The target is a DUF2383 domain-containing protein from Burkholderiaceae: MTNAQGQIVGTLNHLIEVGKDGELSCTTGAREVHNPEIRAILTGTAESCRASVMELQALVTSLGAEPRDRGSMGGTLHRGWMEVLHVIAPHNDDAVLQLCERDEETAKREYQSALTRDMPPEIRAVVQRQYEGIQWHHDRIHAMRGMQIH

The starting binder is a nanobody (VHH): QVQLQESGGGLVQAGGSLRLSCTTSGFTNSFYIMSWFRQAPGEEREFVGEIIVVLGTTRYADSVKGRFTISRDNAKNTFYLQMNSLKTEDTAVYYCARRGAVPTPGGPTSVIDPWGQGTQVTVSS

The two are predicted to dock like this:
Amino acid sequence: MTNAQGQIVGTLNHLIEVGKDGELSCTTGAREVHNPEIRAILTGTAESCRASVMELQALVTSLGAEPRDRGSMGGTLHRGWMEVLHVIAPHNDDAVLQLCERDEETAKREYQSALTRDMPPEIRAVVQRQYEGIQWHHDRIHAMRGMQIH
Amino acid sequence: QVQLQESGGGLVQAGGSLRLSCTTSGFTNSFYIMSWFRQAPGEEREFVGEIIVVLGTTRYADSVKGRFTISRDNAKNTFYLQMNSLKTEDTAVYYCARRGAVPTPGGPTSVIDPWGQGTQVTVSS
């Protein structure tokens, strides 16, 4: 594996890790919320994370490397916190949204960091498109928090 | 529908050179590996070399290193295998094949598909 190949694989695998964390957080959040509109938004975000992860895993495979298949340790702790908050604070759907929003903000930062690195234009286009999808889902979660209903 | 077709095979004297082509159709991106294999009569298919298409990175079997080179045309629809300093043991049917990722319930997995139909290379002493 060349140094350039290893750097790209490392970058893509880090984004996979980030996406797995987001997928699991939003899936857990969707289970814990009571409001069906909030559940739908979090379910859609989780599905988007899952699709992005699968696309990145296919890219890593197409480079002849092994794709990462799990999230980080920090994501696991974050999901546990959402379950605790739901038990302790009845009707605390906003707290779940807030935690999911933080995960999306983290994903945005990690995608921005990845986009500062050298990569083939075709790979950059995939990462850029996924970054734009993350921004879209973040904005929907943010808007729902501001509206309490929508 | 992706398809591959090899061409350029033939008879050549030992020490000579030959260039094989692999023409692609139906490919929409560079997210795959193009591999060359060869198979002599009565033997198993043997890896020759490959290119990670989006990176341009190549690697080769030890038996052909320094003698064979993989490249791609400017139109991105044809791959070449340049074979120099040919030896009689290079005699085989040569195949190009695409290695890509296929979705499965457990995530993407590597699959070699499609294969070309092959082109005969015969190196005489």
């Amino acid at each position: 594996m060349t140094n350039a190949q290893g750097q790209i694989v490392g970058t893509l695998n880090h984004l996979i890790e980030v996406g797995k964390d987001g997928e699991l957080s939003c899936t857990t959040g969707a289970r814990e919320v009571h409001n069906p509109e909030i559940r739908a938004i979090l379910t859609g975000t989780a599905e988007s994370c899952r699709a992005s992860v699968m696309e990145l895993q296919a890219l890593v495979t197409s480079l002849g490397a092994e794709p990462r298949d799990r999230g980080s340790m920090g994501g696991t702790l974050h999901r546990g916190w959402m379950e605790v908050l739901h038990v302790i604070a009845p009707h605390n759907d906003d707290a779940v949204l807030q935690l999911c929003e933080r995960d999306e903000e983290t994903a945005k930062r990690e995608y921005q960091s990845a986009l500062t690195r050298d990569m083939p234009p075709e790979i950059r286009a995939v990462v850029q498109r996924q970054y734009e999808g993350i921004q879209w889902h973040h904005d929907r979660i943010h808007a729902m928090r501001g509206m309490q209903i929508h | 529908q992706v398809q591959l077709q090899e061409s350029g095979g033939g008879l050549v004297q030992a020490g000579g050179s030959l260039r094989l082509s692999c023409t692609t159709s139906g490919f929409t991106n560079s997210f795959y590996i193009m591999s060359w294999f060869r198979q002599a009569p009565g033997e198993e298919r043997e890896f020759v070399g490959e290119i990670i298409v989006v990176l341009g990175t190549t690697r080769y079997a030890d038996s052909v290193k320094g003698r064979f080179t993989i490249s791609r045309d400017n139109a991105k629809n044809t791959f070449y295998l340049q074979m120099n300093s040919l030896k009689t043991e290079d005699t085989a049917v040569y195949y190009c094949a695409r290695r890509g990722a296929v979705p499965t319930p457990g995530g993407p997995t590597s699959v070699i598909d499609p294969w070309g139909q092959g082109t005969q290379v015969t190196v005489s002493s």

The site is mostly helical and brings together target residues M54 to L63, P120 to V126, and Q5. In the nanobody, numbered sequentially rather than by an antibody scheme, all three binding loops (CDRs) take part. In CDR1, F31 rests against target L59, E122, I123 and V126, S30 hydrogen-bonds to target E122, and I33 meets target S62. In CDR2, I52, V54 and L55 cover target Q5, L63, P120 and I123. In CDR3, A101 and P108 lie along target Q57, A58 and T61.

All structures and binding outcomes here are computed predictions, not measurements. Each trial mutates the best binder so far, called the parent sequence.

Trial 1 makes I52→V/P108→A, and predicted binding improves. The smaller V52 still meets target L63, A108 keeps proline's contacts with target Q57 and A58, and binder T57 gains a hydrogen bond to target Q5. Trimming a side chain and freeing the backbone may let the loops settle better, though neither mutation can be credited alone. Both enter the parent sequence.

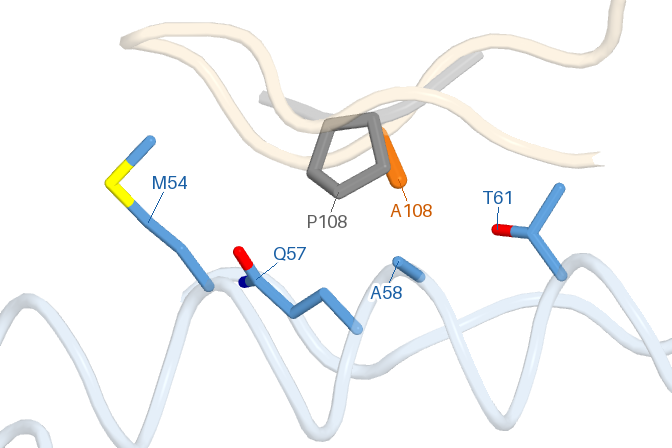
P108→A beside target M54, Q57, A58 and T61, with the old side chain gray, the new one orange and target residues blue. Only one of the repeated predictions is pictured each time, with dashes for its possible hydrogen bonds; the text follows the consensus of the predictions, so the two can differ.

Against the parent sequence, the V54→I variant of trial 2 loses on predicted affinity. Isoleucine keeps target P120 and I123 and also reaches E122, but binder L55 loses target P120. The added bulk may displace its neighbor, so valine stays.

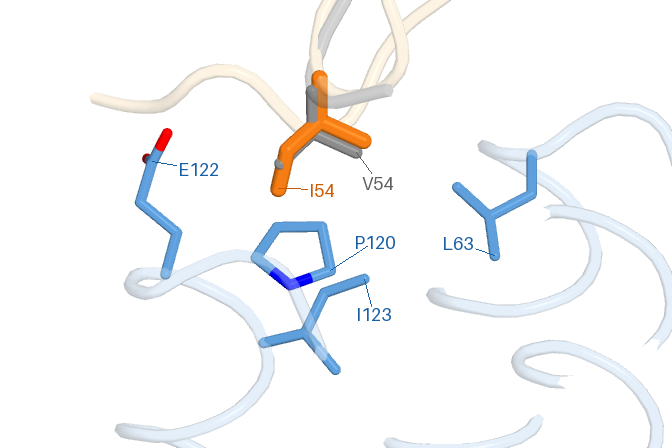
V54→I among target L63, P120, E122 and I123.

With V52→I/V54→I/A108→P/T109→V in trial 3, affinity is expected to fall sharply. This set undoes trial 1, repeats trial 2 and removes the hydroxyl of binder T109, which only grazes target T61. The variant has no reliably modelled pose, so there are no new contacts to explain the loss.

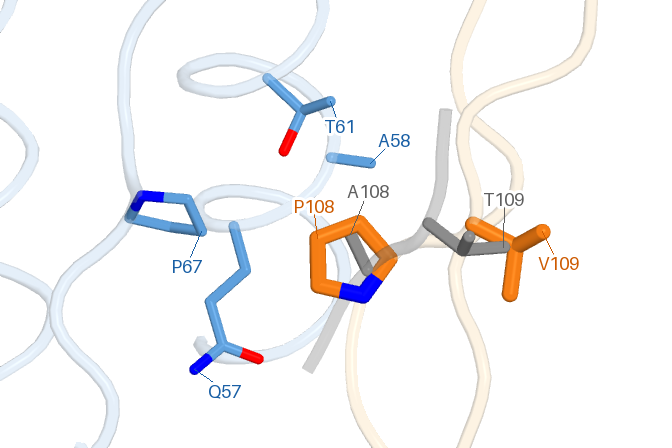
A108→P/T109→V near target Q57, A58, T61 and P67.

Trial 4 makes L55→V/P103→F, and predicted binding suffers greatly. In the parent sequence, L55 spans target Q5, L63 and P120, while P103 in CDR3 lies against target M54. Valine may be too short or phenylalanine too bulky, but the variant cannot be placed well enough to tell.

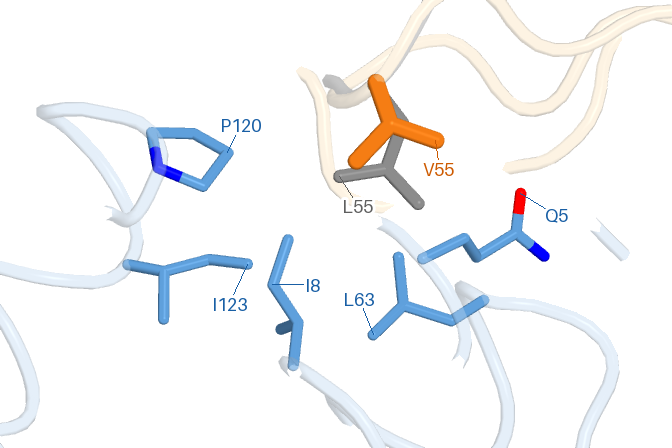
L55→V with target Q5, I8, L63, P120 and I123.

The S30→R variant of trial 5 loses heavily on modelled affinity. Serine's backbone and side-chain hydrogen bonds to target E122 give way to a salt bridge, and binder V54 also comes against that glutamate. Pairing opposite charges looks attractive, but it may not repay the cost of ordering a long side chain and stripping away its water.

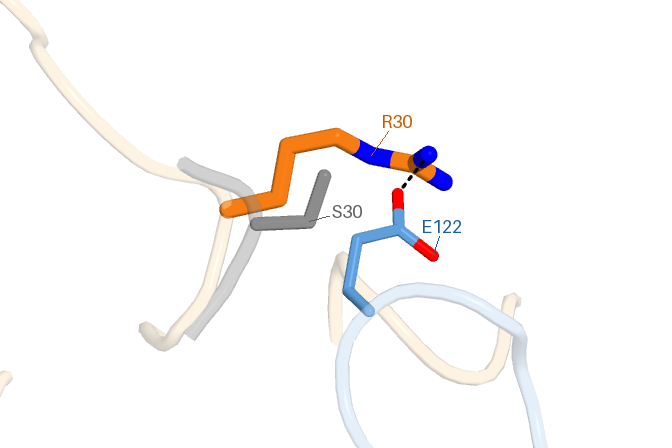
S30→R next to target E122.

In the event of N29→L, trial 6, affinity is predicted to drop steeply. N29 in CDR1 only brushes target E122, and the leucine variant yields no dependable pose. So faint a contact does not explain the result; asparagine may instead help shape the loop.

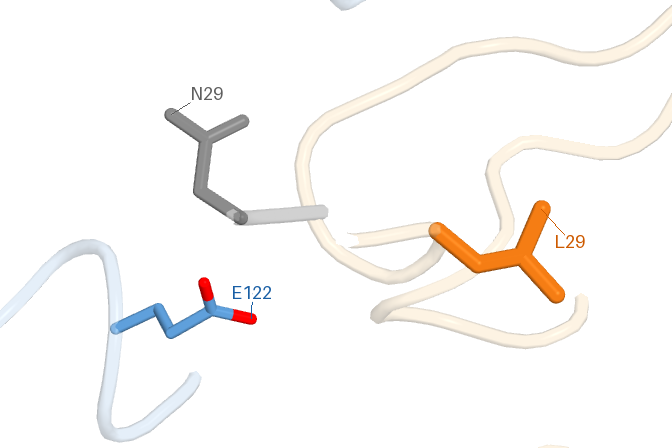
N29→L near target E122, with the variant laid onto the parent's pose.

Trial 7 makes F31→Y, and computed binding suffers badly. Phenylalanine sits among target L59, E122, I123 and V126, whereas the tyrosine variant's placement is uncertain. The only chemical difference is a hydroxyl, which may be hard to accommodate on this largely nonpolar patch.

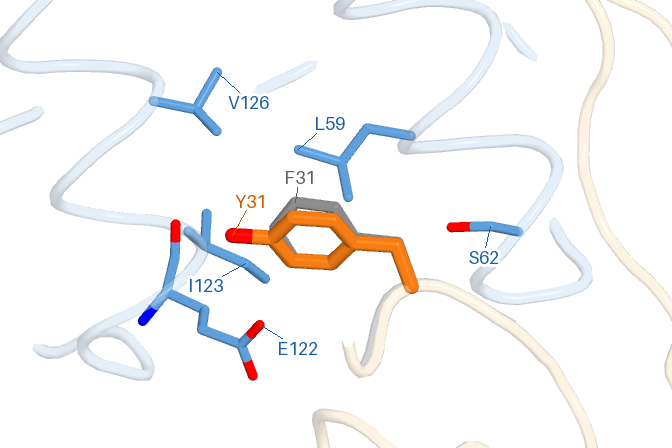
F31→Y overlaid on the parent's pose, among target L59, S62, E122, I123 and V126.

Against the parent sequence, the S30→K variant of trial 8 loses by a wide margin on predicted affinity. Lysine lies along target E122 and forms a salt bridge in place of serine's hydrogen bonds, while binder V54 again gains contact with the glutamate. Together with arginine, it suggests that long, positive side chains suit position 30 poorly.

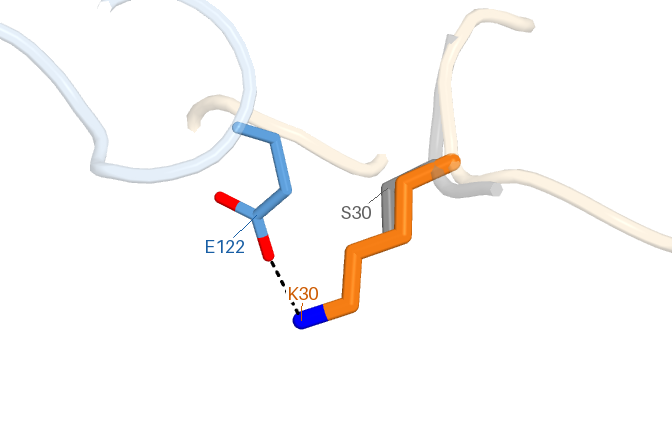
S30→K beside target E122.

Given F31→Y/A101→S/P103→A/G107→A in trial 9, affinity is expected to decrease greatly. In the parent's CDR3, A101 meets target A58 and T61, P103 meets target M54, and G107 skims target Q57. No trustworthy pose emerges for the variant. Tyrosine at 31 is damaging by itself, so this trial says little about the other mutations.

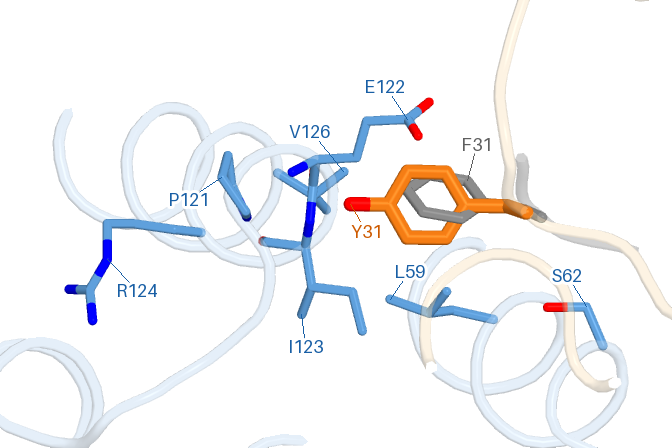
F31→Y laid onto the parent's pose, with target residues including L59, E122, I123 and V126.

Trial 10 makes V54→L, and predicted binding suffers severely. Leucine adds target L63 and E122 to valine's contacts with P120 and I123. However, binder S30 loses its hydrogen bonds to target E122, and binder F31 loses target I123. As with isoleucine, a larger residue here seems to gain contact at its neighbors' expense.

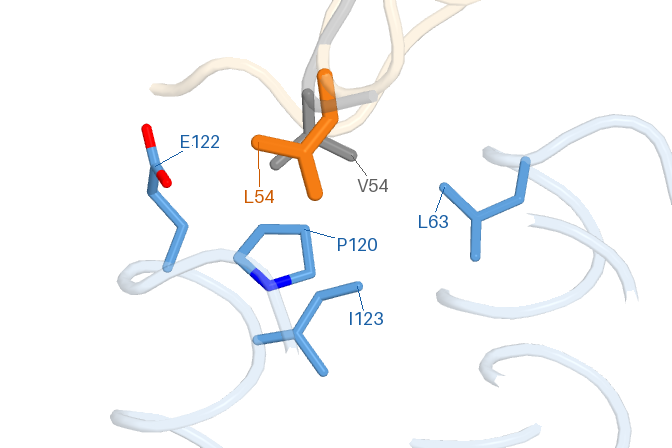
V54→L among target L63, P120, E122 and I123.

The V52→T/A101→G/P103→I/A108→V variant of trial 11 wins on predicted affinity. T52 retains target L63, I103 retains target M54, and V108 reaches target M54 as well as Q57 and A58. G101 trades alanine's packing against target A58 and T61 for a backbone hydrogen bond to target S62.

Elsewhere, the backbone of binder F31 also bonds to target S62, and binder V54 meets target E122, although binder S30 loses its hydrogen bonds to that glutamate. Glycine may allow a closer approach while the branched side chains cover the methionine, but no single mutation is isolated. All four join the parent sequence.

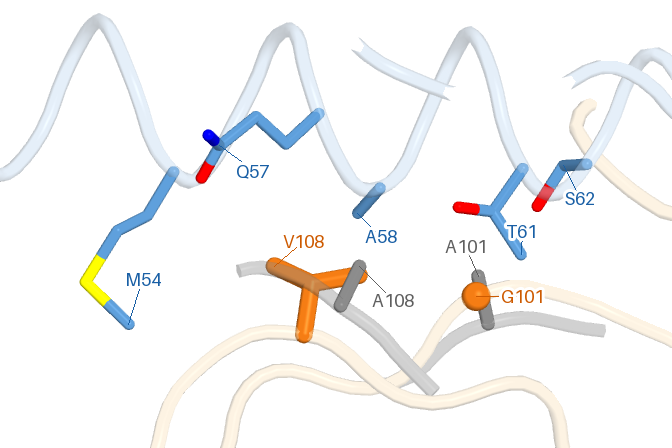
A101→G/A108→V along target M54, Q57, A58, T61 and S62.

When trial 12 applies F31→Y to this new parent sequence, affinity is predicted to fall sharply. Tyrosine keeps target L59, E122 and V126 and the backbone bond to S62, but loses I123. It gains a hydrogen bond to the backbone of target E122, and binder S30 also bonds to that residue. The new polar contacts apparently cannot make up for a poorer nonpolar fit.

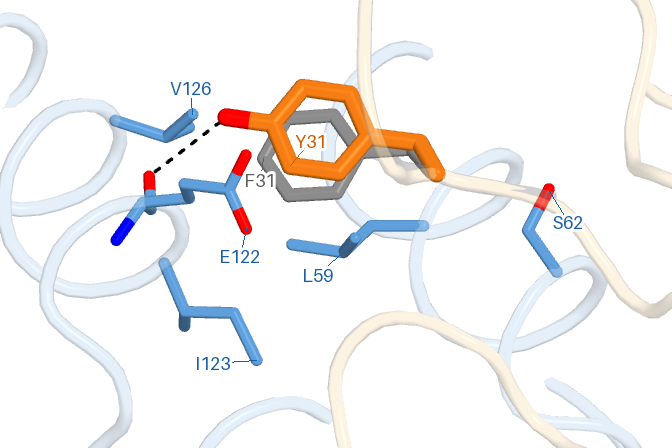
F31→Y among target L59, S62, E122, I123 and V126.

Trial 13 makes T52→L/I103→W, and modelled binding suffers greatly. L52 reaches target Q5 as well as L63, W103 stays on target M54, and binder S30 recovers its hydrogen bonds to target E122. Yet binder V108 loses target M54, and binder V54 loses target E122. One or both larger side chains may be crowding the interface.

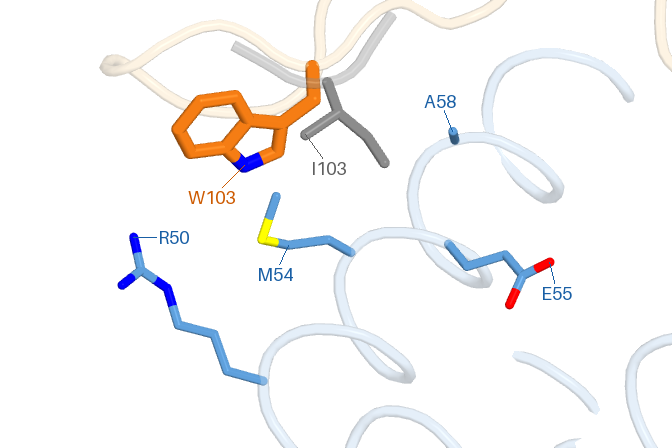
I103→W beside target R50, M54, E55 and A58.

Against the parent sequence, the S30→N variant of trial 14 wins on computed affinity. Serine in this parent hardly reaches target E122, whereas asparagine both hydrogen-bonds to it and rests against it. A neutral amide, a little longer than serine, seems to span the gap without the drawbacks of lysine or arginine. N30 is carried forward.

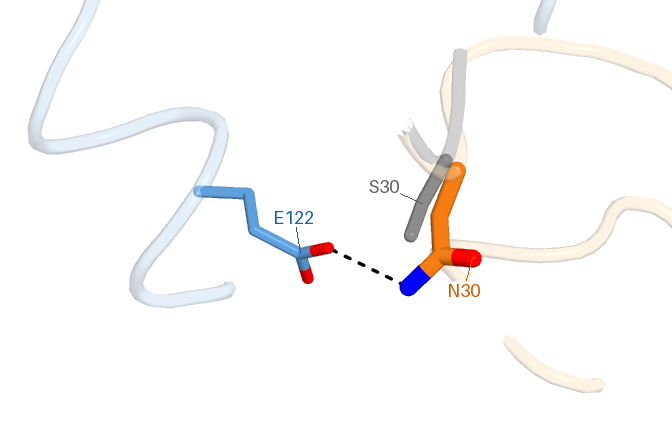
S30→N next to target E122.

With N30→Y/F31→V/I103→V/S110→W in trial 15, affinity is expected to drop steeply. Y30 loses the hydrogen bond and only grazes target E122, V31 keeps just target L59, and binder V54 loses target I123. In CDR3, V103 still meets target M54, and W110 lies against target T61, which serine only brushed. The eroded CDR1 contacts are a plausible cause, though not an isolated one.

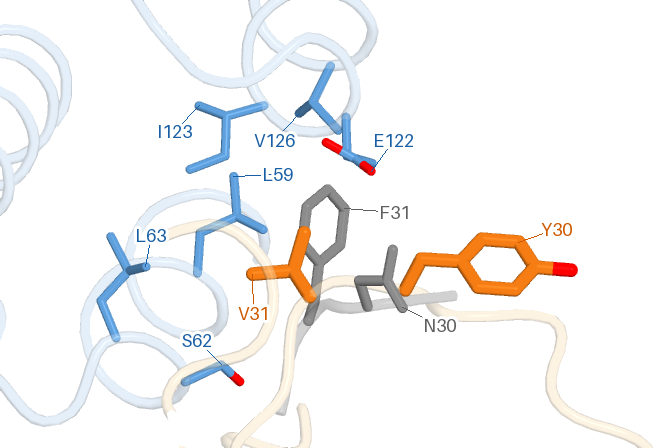
N30→Y/F31→V with target L59, S62, L63, E122, I123 and V126.

Trial 16 makes N30→L/G101→A, and predicted binding suffers. Leucine touches target E122 without asparagine's hydrogen bond, and A101 regains target A58 and T61 but gives up the backbone bond to S62. Binder F31 loses its own bond to target S62 and its contact with I123, while binder V54 loses target E122. Nonpolar contact seems a poor substitute for these hydrogen bonds.

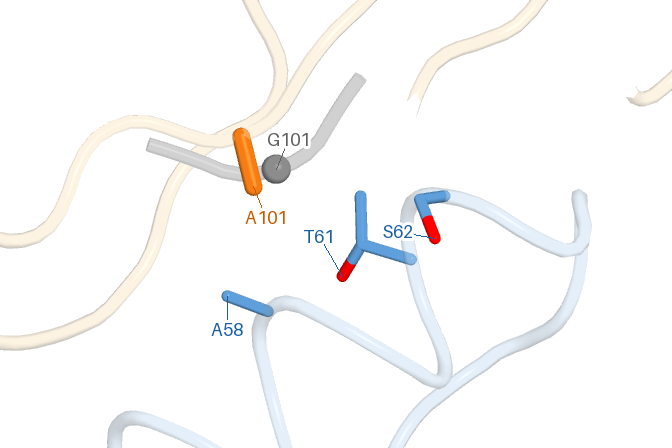
G101→A near target A58, T61 and S62.

The F31→N/Y32→F/G101→E/S110→R variant of trial 17 loses heavily on predicted affinity. It removes the ring at binder position 31, puts a charge where G101 approaches target S62, and alters Y32 and S110, which lightly touch target S62 and T61 respectively. Either of the first two changes could be costly, but the pose is too uncertain to assign a cause.

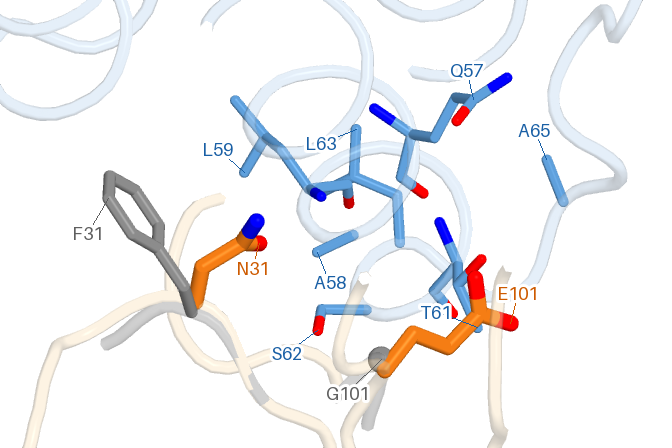
F31→N/G101→E overlaid on the parent's pose, with target residues including A58, L59, T61 and S62.

The best design is the parent sequence left by trial 14, which carries S30→N/I52→T/A101→G/P103→I/P108→V relative to the start. It is predicted to bind far better than the starting nanobody, and its interface is modelled with confidence.

Its sequence is: QVQLQESGGGLVQAGGSLRLSCTTSGFTNNFYIMSWFRQAPGEEREFVGEITVVLGTTRYADSVKGRFTISRDNAKNTFYLQMNSLKTEDTAVYYCARRGGVITPGGVTSVIDPWGQGTQVTVSS

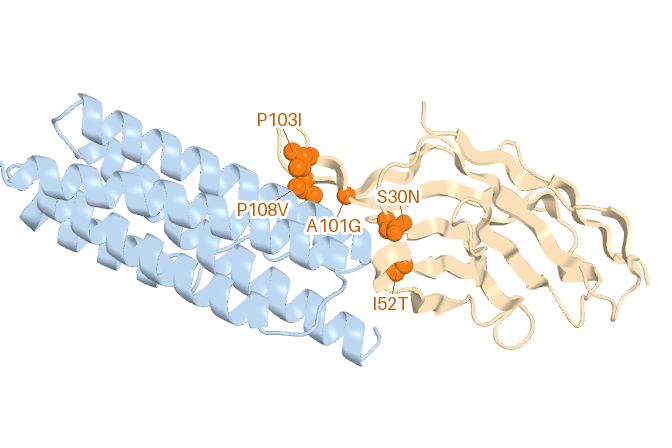
The whole final complex, with the target pale blue, the binder pale orange and side chains that differ from the start as orange spheres.

Against this target, the predictions favor phenylalanine at binder position 31, seated on target L59, E122, I123 and V126. Beside it, they favor a compact, neutral hydrogen-bonding residue at 30, with asparagine the best partner tried for target E122. Target S62 is held by the backbones of binder F31 and G101, with I33 packed against it.

Around these, modest side chains are favored: T52, V54 and L55 of the binder over target Q5, L63, P120, E122 and I123, and the branched, nonpolar I103 and V108 over target M54, Q57 and A58. The choices at 52, 101, 103 and 108 are supported only as a group.

The predictions argue against tyrosine at binder position 31, lysine or arginine at 30, leucine at 29, and isoleucine or leucine at 54. Small residues at 31 and aromatic ones at 103 also fare poorly, though only tested alongside other mutations. An added contact or salt bridge does not ensure better predicted binding here, so weigh each against what the neighboring residues lose.